# Refining a nanobody against a Pseudidiomarina DUF3718 protein

The target is a DUF3718 domain-containing protein from Pseudidiomarina: MLLLAAIGTLLPITPVSAQALSGTDELALVFCTYVRDNDSNRLRSKLRAERLRMRDIYSSVRCNDSSLIQFALRHKSYDIGRYIASSVEPEDIQASGDYEWARQHQLLDNPIGQVLRARLTQ

The starting nanobody, numbered sequentially along its chain, is: QVQLVESGGGLVQPGGSLRLSCAASGFTLSKYLMGWFRQDPGKEREFVAALFKKGGAAAYADSVKGRFTISRDNAKNTLYLQMNNPKPEDTAVYYCARMNSWLAYNILRGVSYWGQGTQVTVSS

Here is the predicted structure of the unmutated complex.
């Protein structure tokens, strides 16, 4: 009530801005948002609409300096994290350091960690 | 030494087409995430398109989807931006870029090398 009344608000409400993210609706941000929200269905639909495969882009995308798998682990996004970890090449998981990062942060005891262990030990 | 040299800019009519080229030297272009960016005077550079290392996968800013196509020729170590149906709003200096990563929230920080830029002017 008051806050809104105070000013006007909208702009001010500035939070954010994550900078309006540079004024673009960047695809990486959309992917990171879906990972944060554990929305595997929207991620899959967005990949299909953009004609992208997770395996082709995984090594290039970062969410706050984390890989998509690391970002999923931080947010406990186990459905989408399992999907991503099963969809990308083990070489790319290894190059991103995802297993070791998860081990150091004690984040292997979960469904994503189970997939990481299976993909890298076999 | 890494070097990116853009060419192909110029004046184009709305609805026409123009192809920008970026000759890369000092590295193998296909091993890196590559992008095109553009800049109006007084503004930050803005993302236009990226070509991923694998699969020919590409991503585009919403403002250019369906009109611009990024591609590369590995034999010539050259990146391209095909600009179809340009609009006056596409007038800008266009820059080729080699990127370390596609950083959500701040794509410019993911760029490691810039070209010198080539001017594209879409007549009104």
């Amino acid at each position: 009530m008051l806050l809104l009344a105070a000013i006007g608000t909208l702009l001010p409400i500035t939070p954010v801005s994550a900078q309006a993210l540079s004024g673009t609706d960047e695809l990486a941000l959309v992917f990171c948002t879906y990972v944060r929200d554990n929305d595997s269905n929207r991620l899959r639909s967005k990949l299909r609409a953009e004609r992208l495969r997770m395996r082709d882009i995984y090594s290039s995308v970062r969410c706050n300096d984390s890989s998509l798998i690391q970002f999923a682990l931080r947010h406990k996004s186990y459905d989408i994290g399992r999907y991503i970890a099963s969809s990308v090449e083990p070489e790319d998981i290894q190059a991103s350091g995802d297993y070791e990062w998860a081990r150091q942060h004690q984040l292997l005891d979960n469904p994503i960690g189970q997939v990481l262990r299976a993909r890298l030990t076999q | 030494q890494v070097q990116l040299v853009e060419s192909g800019g110029g004046l184009v009519q709305p609805g026409g087409s123009l192809r920008l080229s970026c000759a890369a030297s000092g590295f193998t272009l296909s091993k890196y995430l590559m992008g095109w960016f553009r800049q109006d005077p007084g503004k930050e550079r803005e993302f236009v398109a990226a070509l991923f290392k694998k699969g020919g996968a590409a991503a585009y800013a919403d403002s250019v989807k369906g009109r611009f196509t990024i591609s590369r020729d590995n034999a010539k170590n050259t990146l391209y931006l095909q600009m179809n149906n340009p609009k006056p709003e596409d007038t800008a200096v266009y820059y080729c870029a080699r990127m370390n990563s596609w950083l959500a929230y701040n794509i410019l920080r993911g760029v490691s090398y810039w070209g010198q830029g080539t001017q594209v002017t879409v007549s009104s």

Every structure and change in binding described here comes from prediction, not measurement.

## 1. I107D

What happens when I107D puts an acid in the binder's CDR3? The variant ranks far lower. I107 has no consistent target partner, yet with aspartate the binder cannot be placed reliably, so the contacts do not explain the loss.

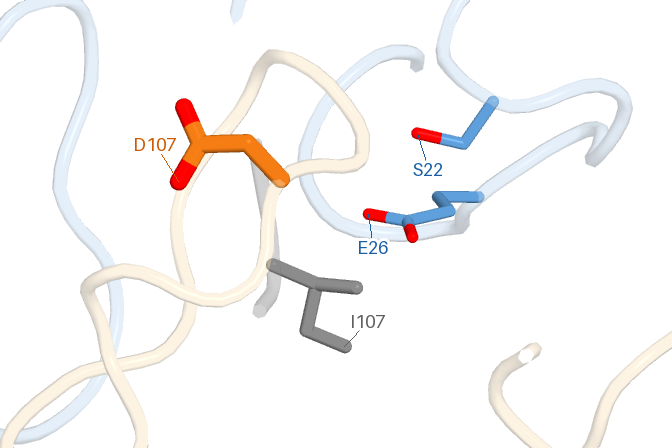
I107D laid onto the parent's pose near target S22 and E26, with the old side chain gray, the new one orange and the target's residues blue. Here and below, any dashes link polar atoms that lie close in one sampled model; the text counts only contacts that most of the models share.

## 2. F52K

How does F52K, a charge in place of a CDR2 ring, fare? Computed binding goes down sharply. Binder F52 rests against target I57 and S60, whereas the lysine variant has no dependable pose. A flexible, charged chain probably suits this partly nonpolar patch poorly.

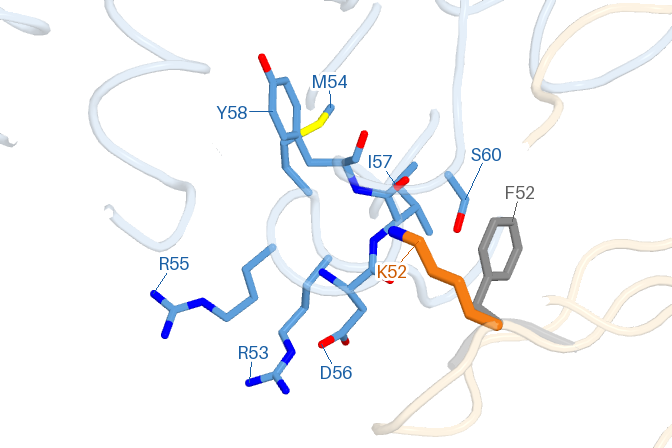
F52K laid onto the parent's pose beside target D56, I57 and S60.

## 3. I107K

What does a positive charge do in CDR3, through I107K? The variant is predicted to bind worse. Unlike isoleucine, the lysine hydrogen-bonds to the backbone of target D25, but the pose shifts. Binder S101 gains contact with target R62, while binder A104 loses target A28 and its backbone bond to R62, and binder Y105 leaves target N64. The new bond apparently does not repay that disruption.

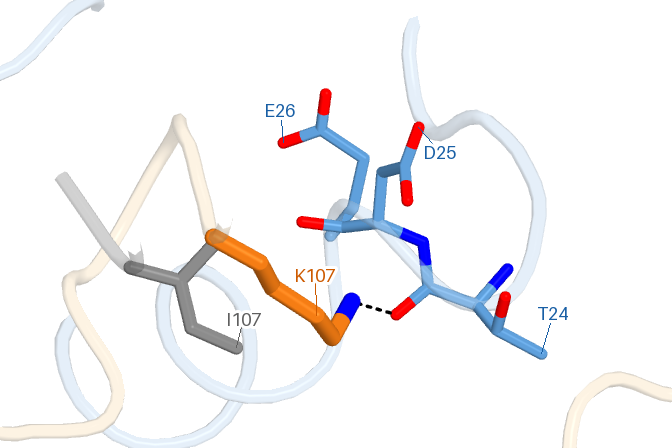
I107K beside target T24, D25 and E26.

## 4. A104S

Does adding a hydroxyl in CDR3 with A104S matter? The variant ranks higher and becomes the parent. Like alanine, serine sits against target A28 and C32 and forms a backbone hydrogen bond with target R62. These unchanged contacts leave the gain unexplained, though a small polar group may suit the nearby target backbone.

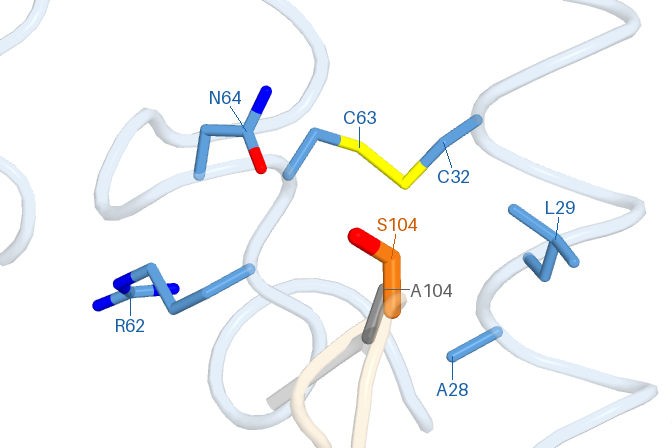
A104S among target A28, C32, R62 and N64.

## 5. S104I

And if S104I puts a larger, nonpolar group there? The modelled interface deteriorates badly. Isoleucine meets target L29 and C32 but gives up serine's contact with A28 and its backbone bond to R62. Binder W102 also loses target L27. Branched bulk likely holds the loop away from the target backbone, where alanine and serine let it approach.

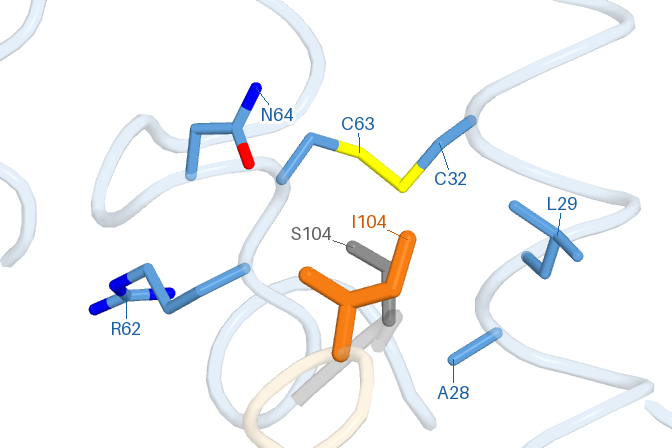
S104I among target A28, L29, C32 and R62.

## 6. F52S

What comes of shrinking the CDR2 phenylalanine with F52S? This replacement is expected to hurt greatly. The ring that covers target I57 and S60 is gone, and no reliable pose emerges. Serine presumably offers too little nonpolar surface to stand in for it.

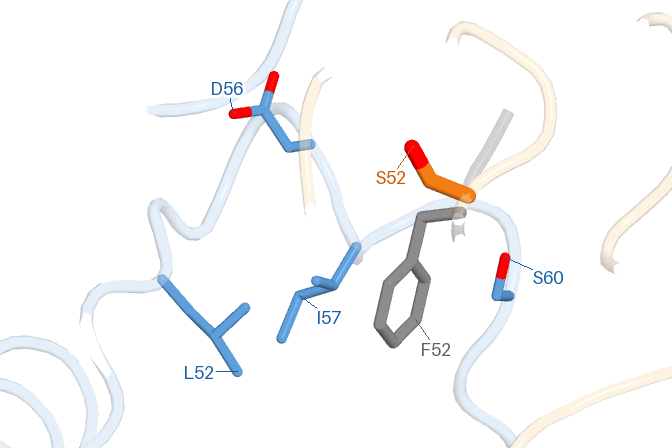
F52S laid onto the parent's pose near target L52, I57 and S60.

## 7. F52Y

How about F52Y, which keeps the ring and adds a hydroxyl? It ranks far below the parent. Where phenylalanine lies against target I57 and S60, tyrosine leaves the binder's placement uncertain. With lysine and serine, this suggests a site demanding about both shape and polarity.

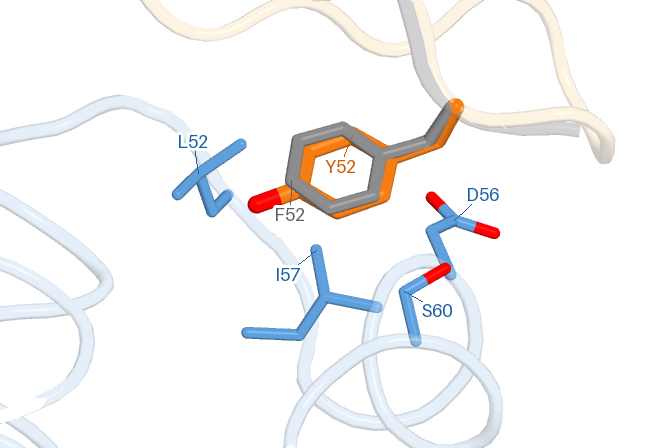
F52Y laid onto the parent's pose near target L52, I57 and S60.

## 8. L33Y+G55R

What follows when L33Y+G55R enlarges residues in CDR1 and CDR2? Computed binding goes far down. In the parent, binder L33 grazes target S60 and binder G55 grazes target D56; the variant cannot be positioned with confidence. Crowding is possible, but neither replacement can be blamed alone.

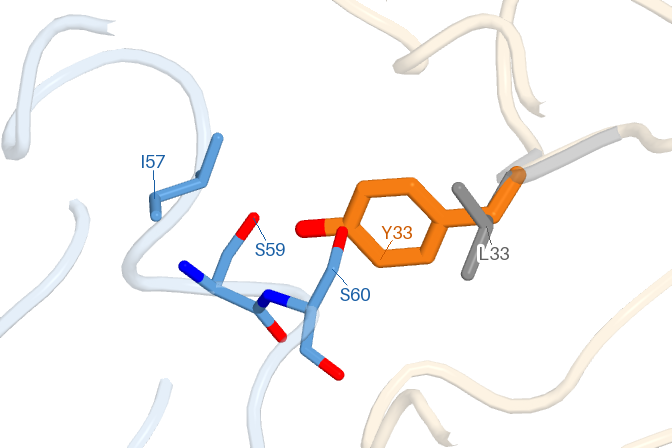
L33Y laid onto the parent's pose near target I57, S59 and S60.

## 9. G55H+A57Q

How does CDR2 take the polar side chains of G55H+A57Q? The variant is predicted to bind much worse. Histidine goes beyond glycine's light touch, leaning on target D56 and hydrogen-bonding to it and to target R53. Glutamine keeps alanine's contact with D56. The contacts do not account for the drop, a reminder that added hydrogen bonds guarantee nothing.

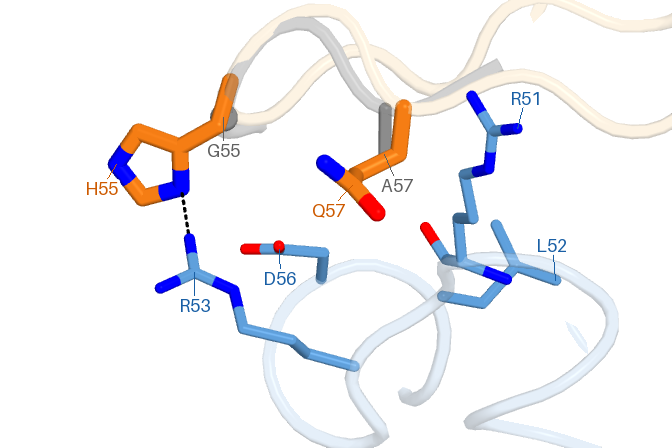
G55H+A57Q beside target L52, R53 and D56.

## 10. G55Y+W102M

What if G55Y+W102M adds an aromatic residue to CDR2 and removes one from CDR3? The modelled interface improves, and both replacements join the parent. Binder Y55 lies against target R55 and D56 and hydrogen-bonds to target E89, reaching well beyond glycine. Binder M102 gives up tryptophan's contacts with target L27 and A28 but keeps the backbone bonds to S60 and R62. Binder L33 also settles against target S60. Tyrosine's reach may contribute, but the effects are not separated here.

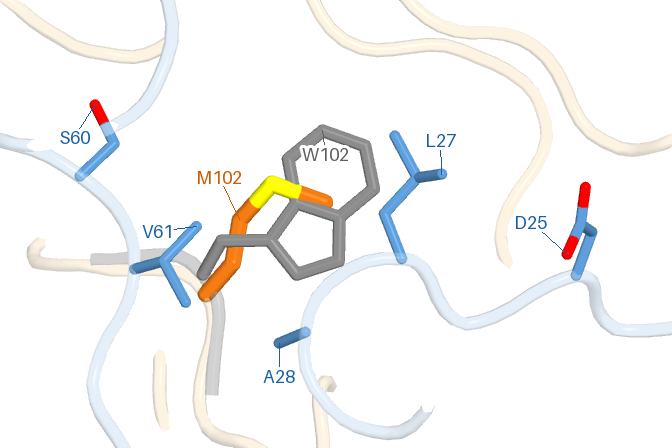
W102M beside target L27, A28 and S60.

## 11. K31S+L103R+Y105D

Where does rearranging charges with K31S+L103R+Y105D lead? Computed binding goes up, making this the parent. In CDR3, L103's contact with target R62 gives way to a salt bridge from R103 to target D65, while binder S101 now meets R62. Binder D105 only brushes target N64, which tyrosine contacted more fully. CDR1 position 31 has no lasting contact before or after. The new charge pair is a plausible reason, though no variant isolates it.

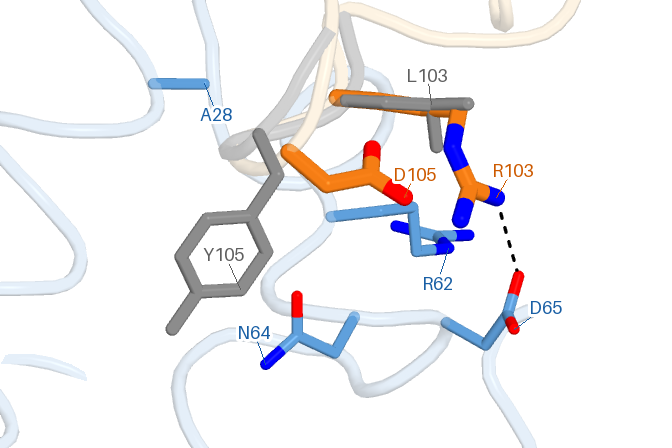
L103R+Y105D beside target R62, N64 and D65.

## 12. K53P

What does proline do to CDR2 in K53P? The replacement is expected to help, and it is carried forward. Lysine skims target S59, and proline skims S59 and S60. So small a contact change explains little; proline may instead steady the loop between binder F52 and K54.

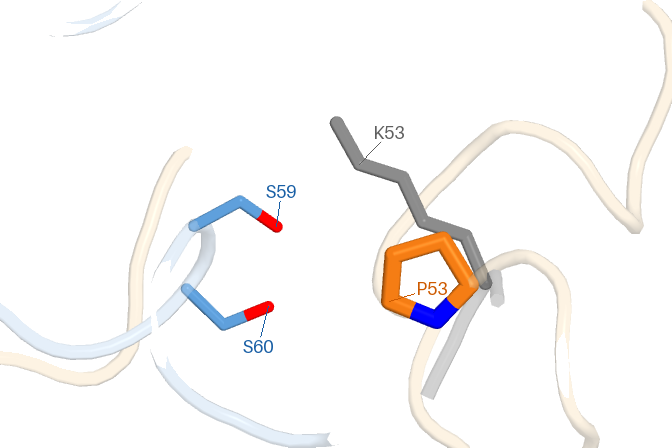
K53P beside target S59 and S60.

## 13. F52I+P53L+Y55G

How does a broader CDR2 change, F52I+P53L+Y55G, compare? It ranks much lower. The parent's F52 spans target L52, I57 and S60, but isoleucine reaches only I57. Binder L53 just brushes target S60, and glycine forfeits tyrosine's contacts with target R55 and E89. Elsewhere, binder A57, Y60 and M102 lose their holds on target D56, T24 and L27 respectively, and binder K65 nears the like-charged target K46. Losing F52 fits the earlier pattern, but any of these replacements could contribute.

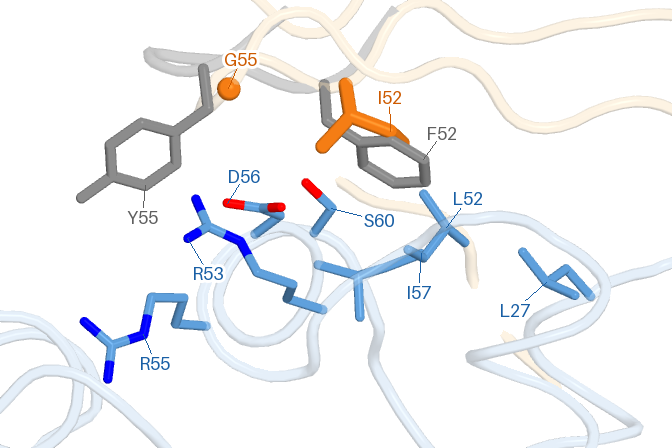
F52I+Y55G among target L52, R55, D56, I57 and S60.

## 14. K54Q+A57H

What results when K54Q+A57H removes a charge and adds a ring in CDR2? The modelled interface deteriorates severely. Binder K54's salt bridge to target D92 disappears, and glutamine finds no stable partner. Histidine keeps alanine's contact with target D56, hydrogen-bonds to it and reaches target L52. Meanwhile binder F52 loses that leucine, and binder Y55 loses target R55 and E89. The missing charge pair, crowding by histidine, or both may be responsible.

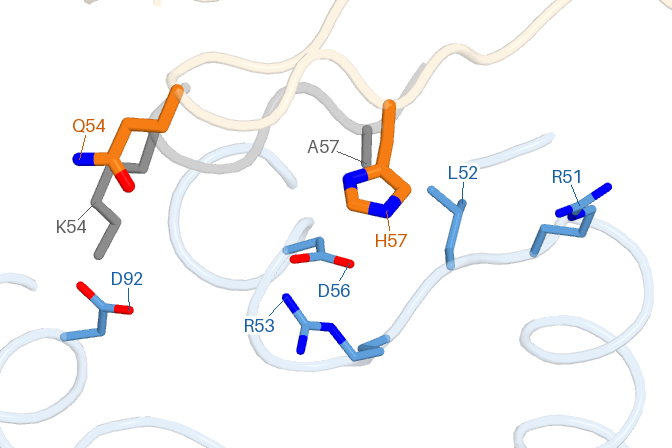
K54Q+A57H near target L52, D56 and D92.

## 15. Y55T

Does trading the CDR2 tyrosine for threonine, Y55T, make a difference? Computed binding stays about level, and the parent is kept. Threonine hydrogen-bonds to target D56 in place of tyrosine's contacts with target R55 and E89. Binder Y60 loses its backbone bond to target T24, and binder K65 approaches target K46. The new bond may offset these changes.

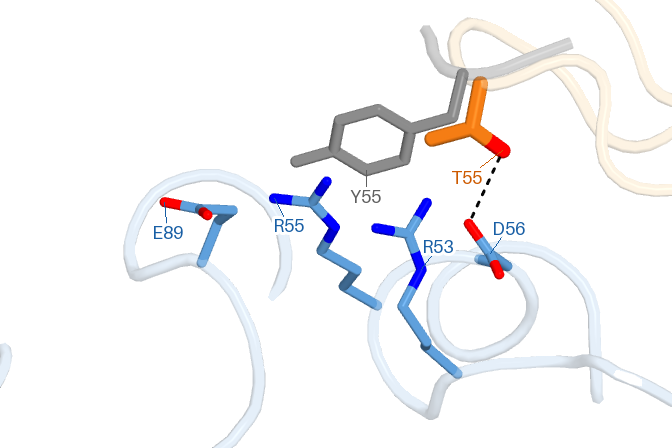
Y55T beside target R55, D56 and E89.

## 16. Y55S

And what of the still smaller side chain in Y55S? The variant ranks about the same as the parent, which stays. Serine likewise exchanges the contacts with target R55 and E89 for a hydrogen bond to D56. The ring therefore seems dispensable when a short hydroxyl-bearing side chain takes its place.

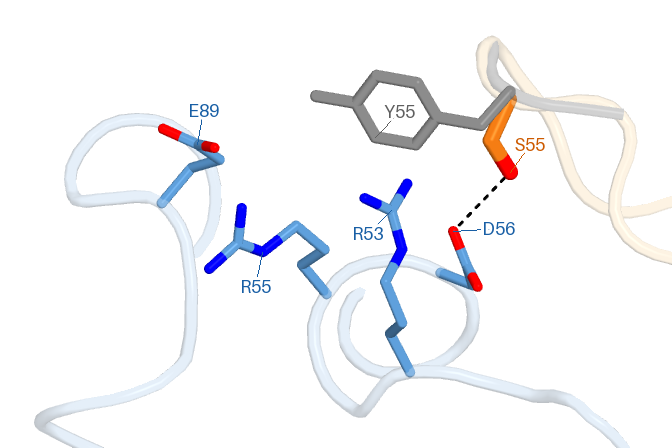
Y55S beside target R55, D56 and E89.

## What this target wants from a binder

The best design carries K31S+K53P+G55Y+W102M+L103R+A104S+Y105D, has a confidently modelled interface and is predicted to bind far better than the start: QVQLVESGGGLVQPGGSLRLSCAASGFTLSSYLMGWFRQDPGKEREFVAALFPKYGAAAYADSVKGRFTISRDNAKNTLYLQMNNPKPEDTAVYYCARMNSMRSDNILRGVSYWGQGTQVTVSS

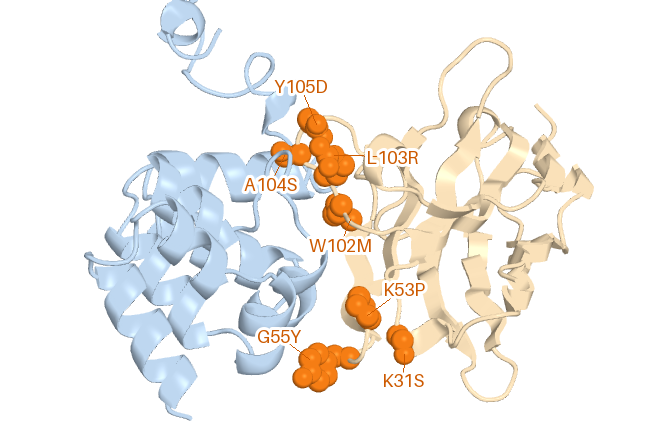
The final complex, with the target pale blue, the binder pale orange and the side chains that differ from the start as orange spheres.

The predictions favor an interface carried by CDR2 and CDR3, supported by framework contacts with target G23, T24, D25 and E50. In CDR2, they favor phenylalanine at 52, against target L52, I57 and S60, followed by proline at 53. Binder K54, paired with target D92, and the small A57 appear worth keeping, although they are only changed together. Binder position 55 accepts tyrosine, threonine or serine, each hydrogen-bonding to a target acid.

In CDR3, the predictions favor close backbone pairing of binder 102 and 104 with target S60 and R62. Position 104 should stay small: in the final model, serine fits against target A28 and C32 and also hydrogen-bonds to the backbone of R62 and N64. Binder M102 touches target L27 in that model and binder R103 pairs with target D65, though neither replacement is tested alone.

The predictions disfavor replacing binder F52, even with tyrosine, putting branched bulk at 104, or placing either charge at 107. A new contact is seldom expected to help when it costs the established ones around it.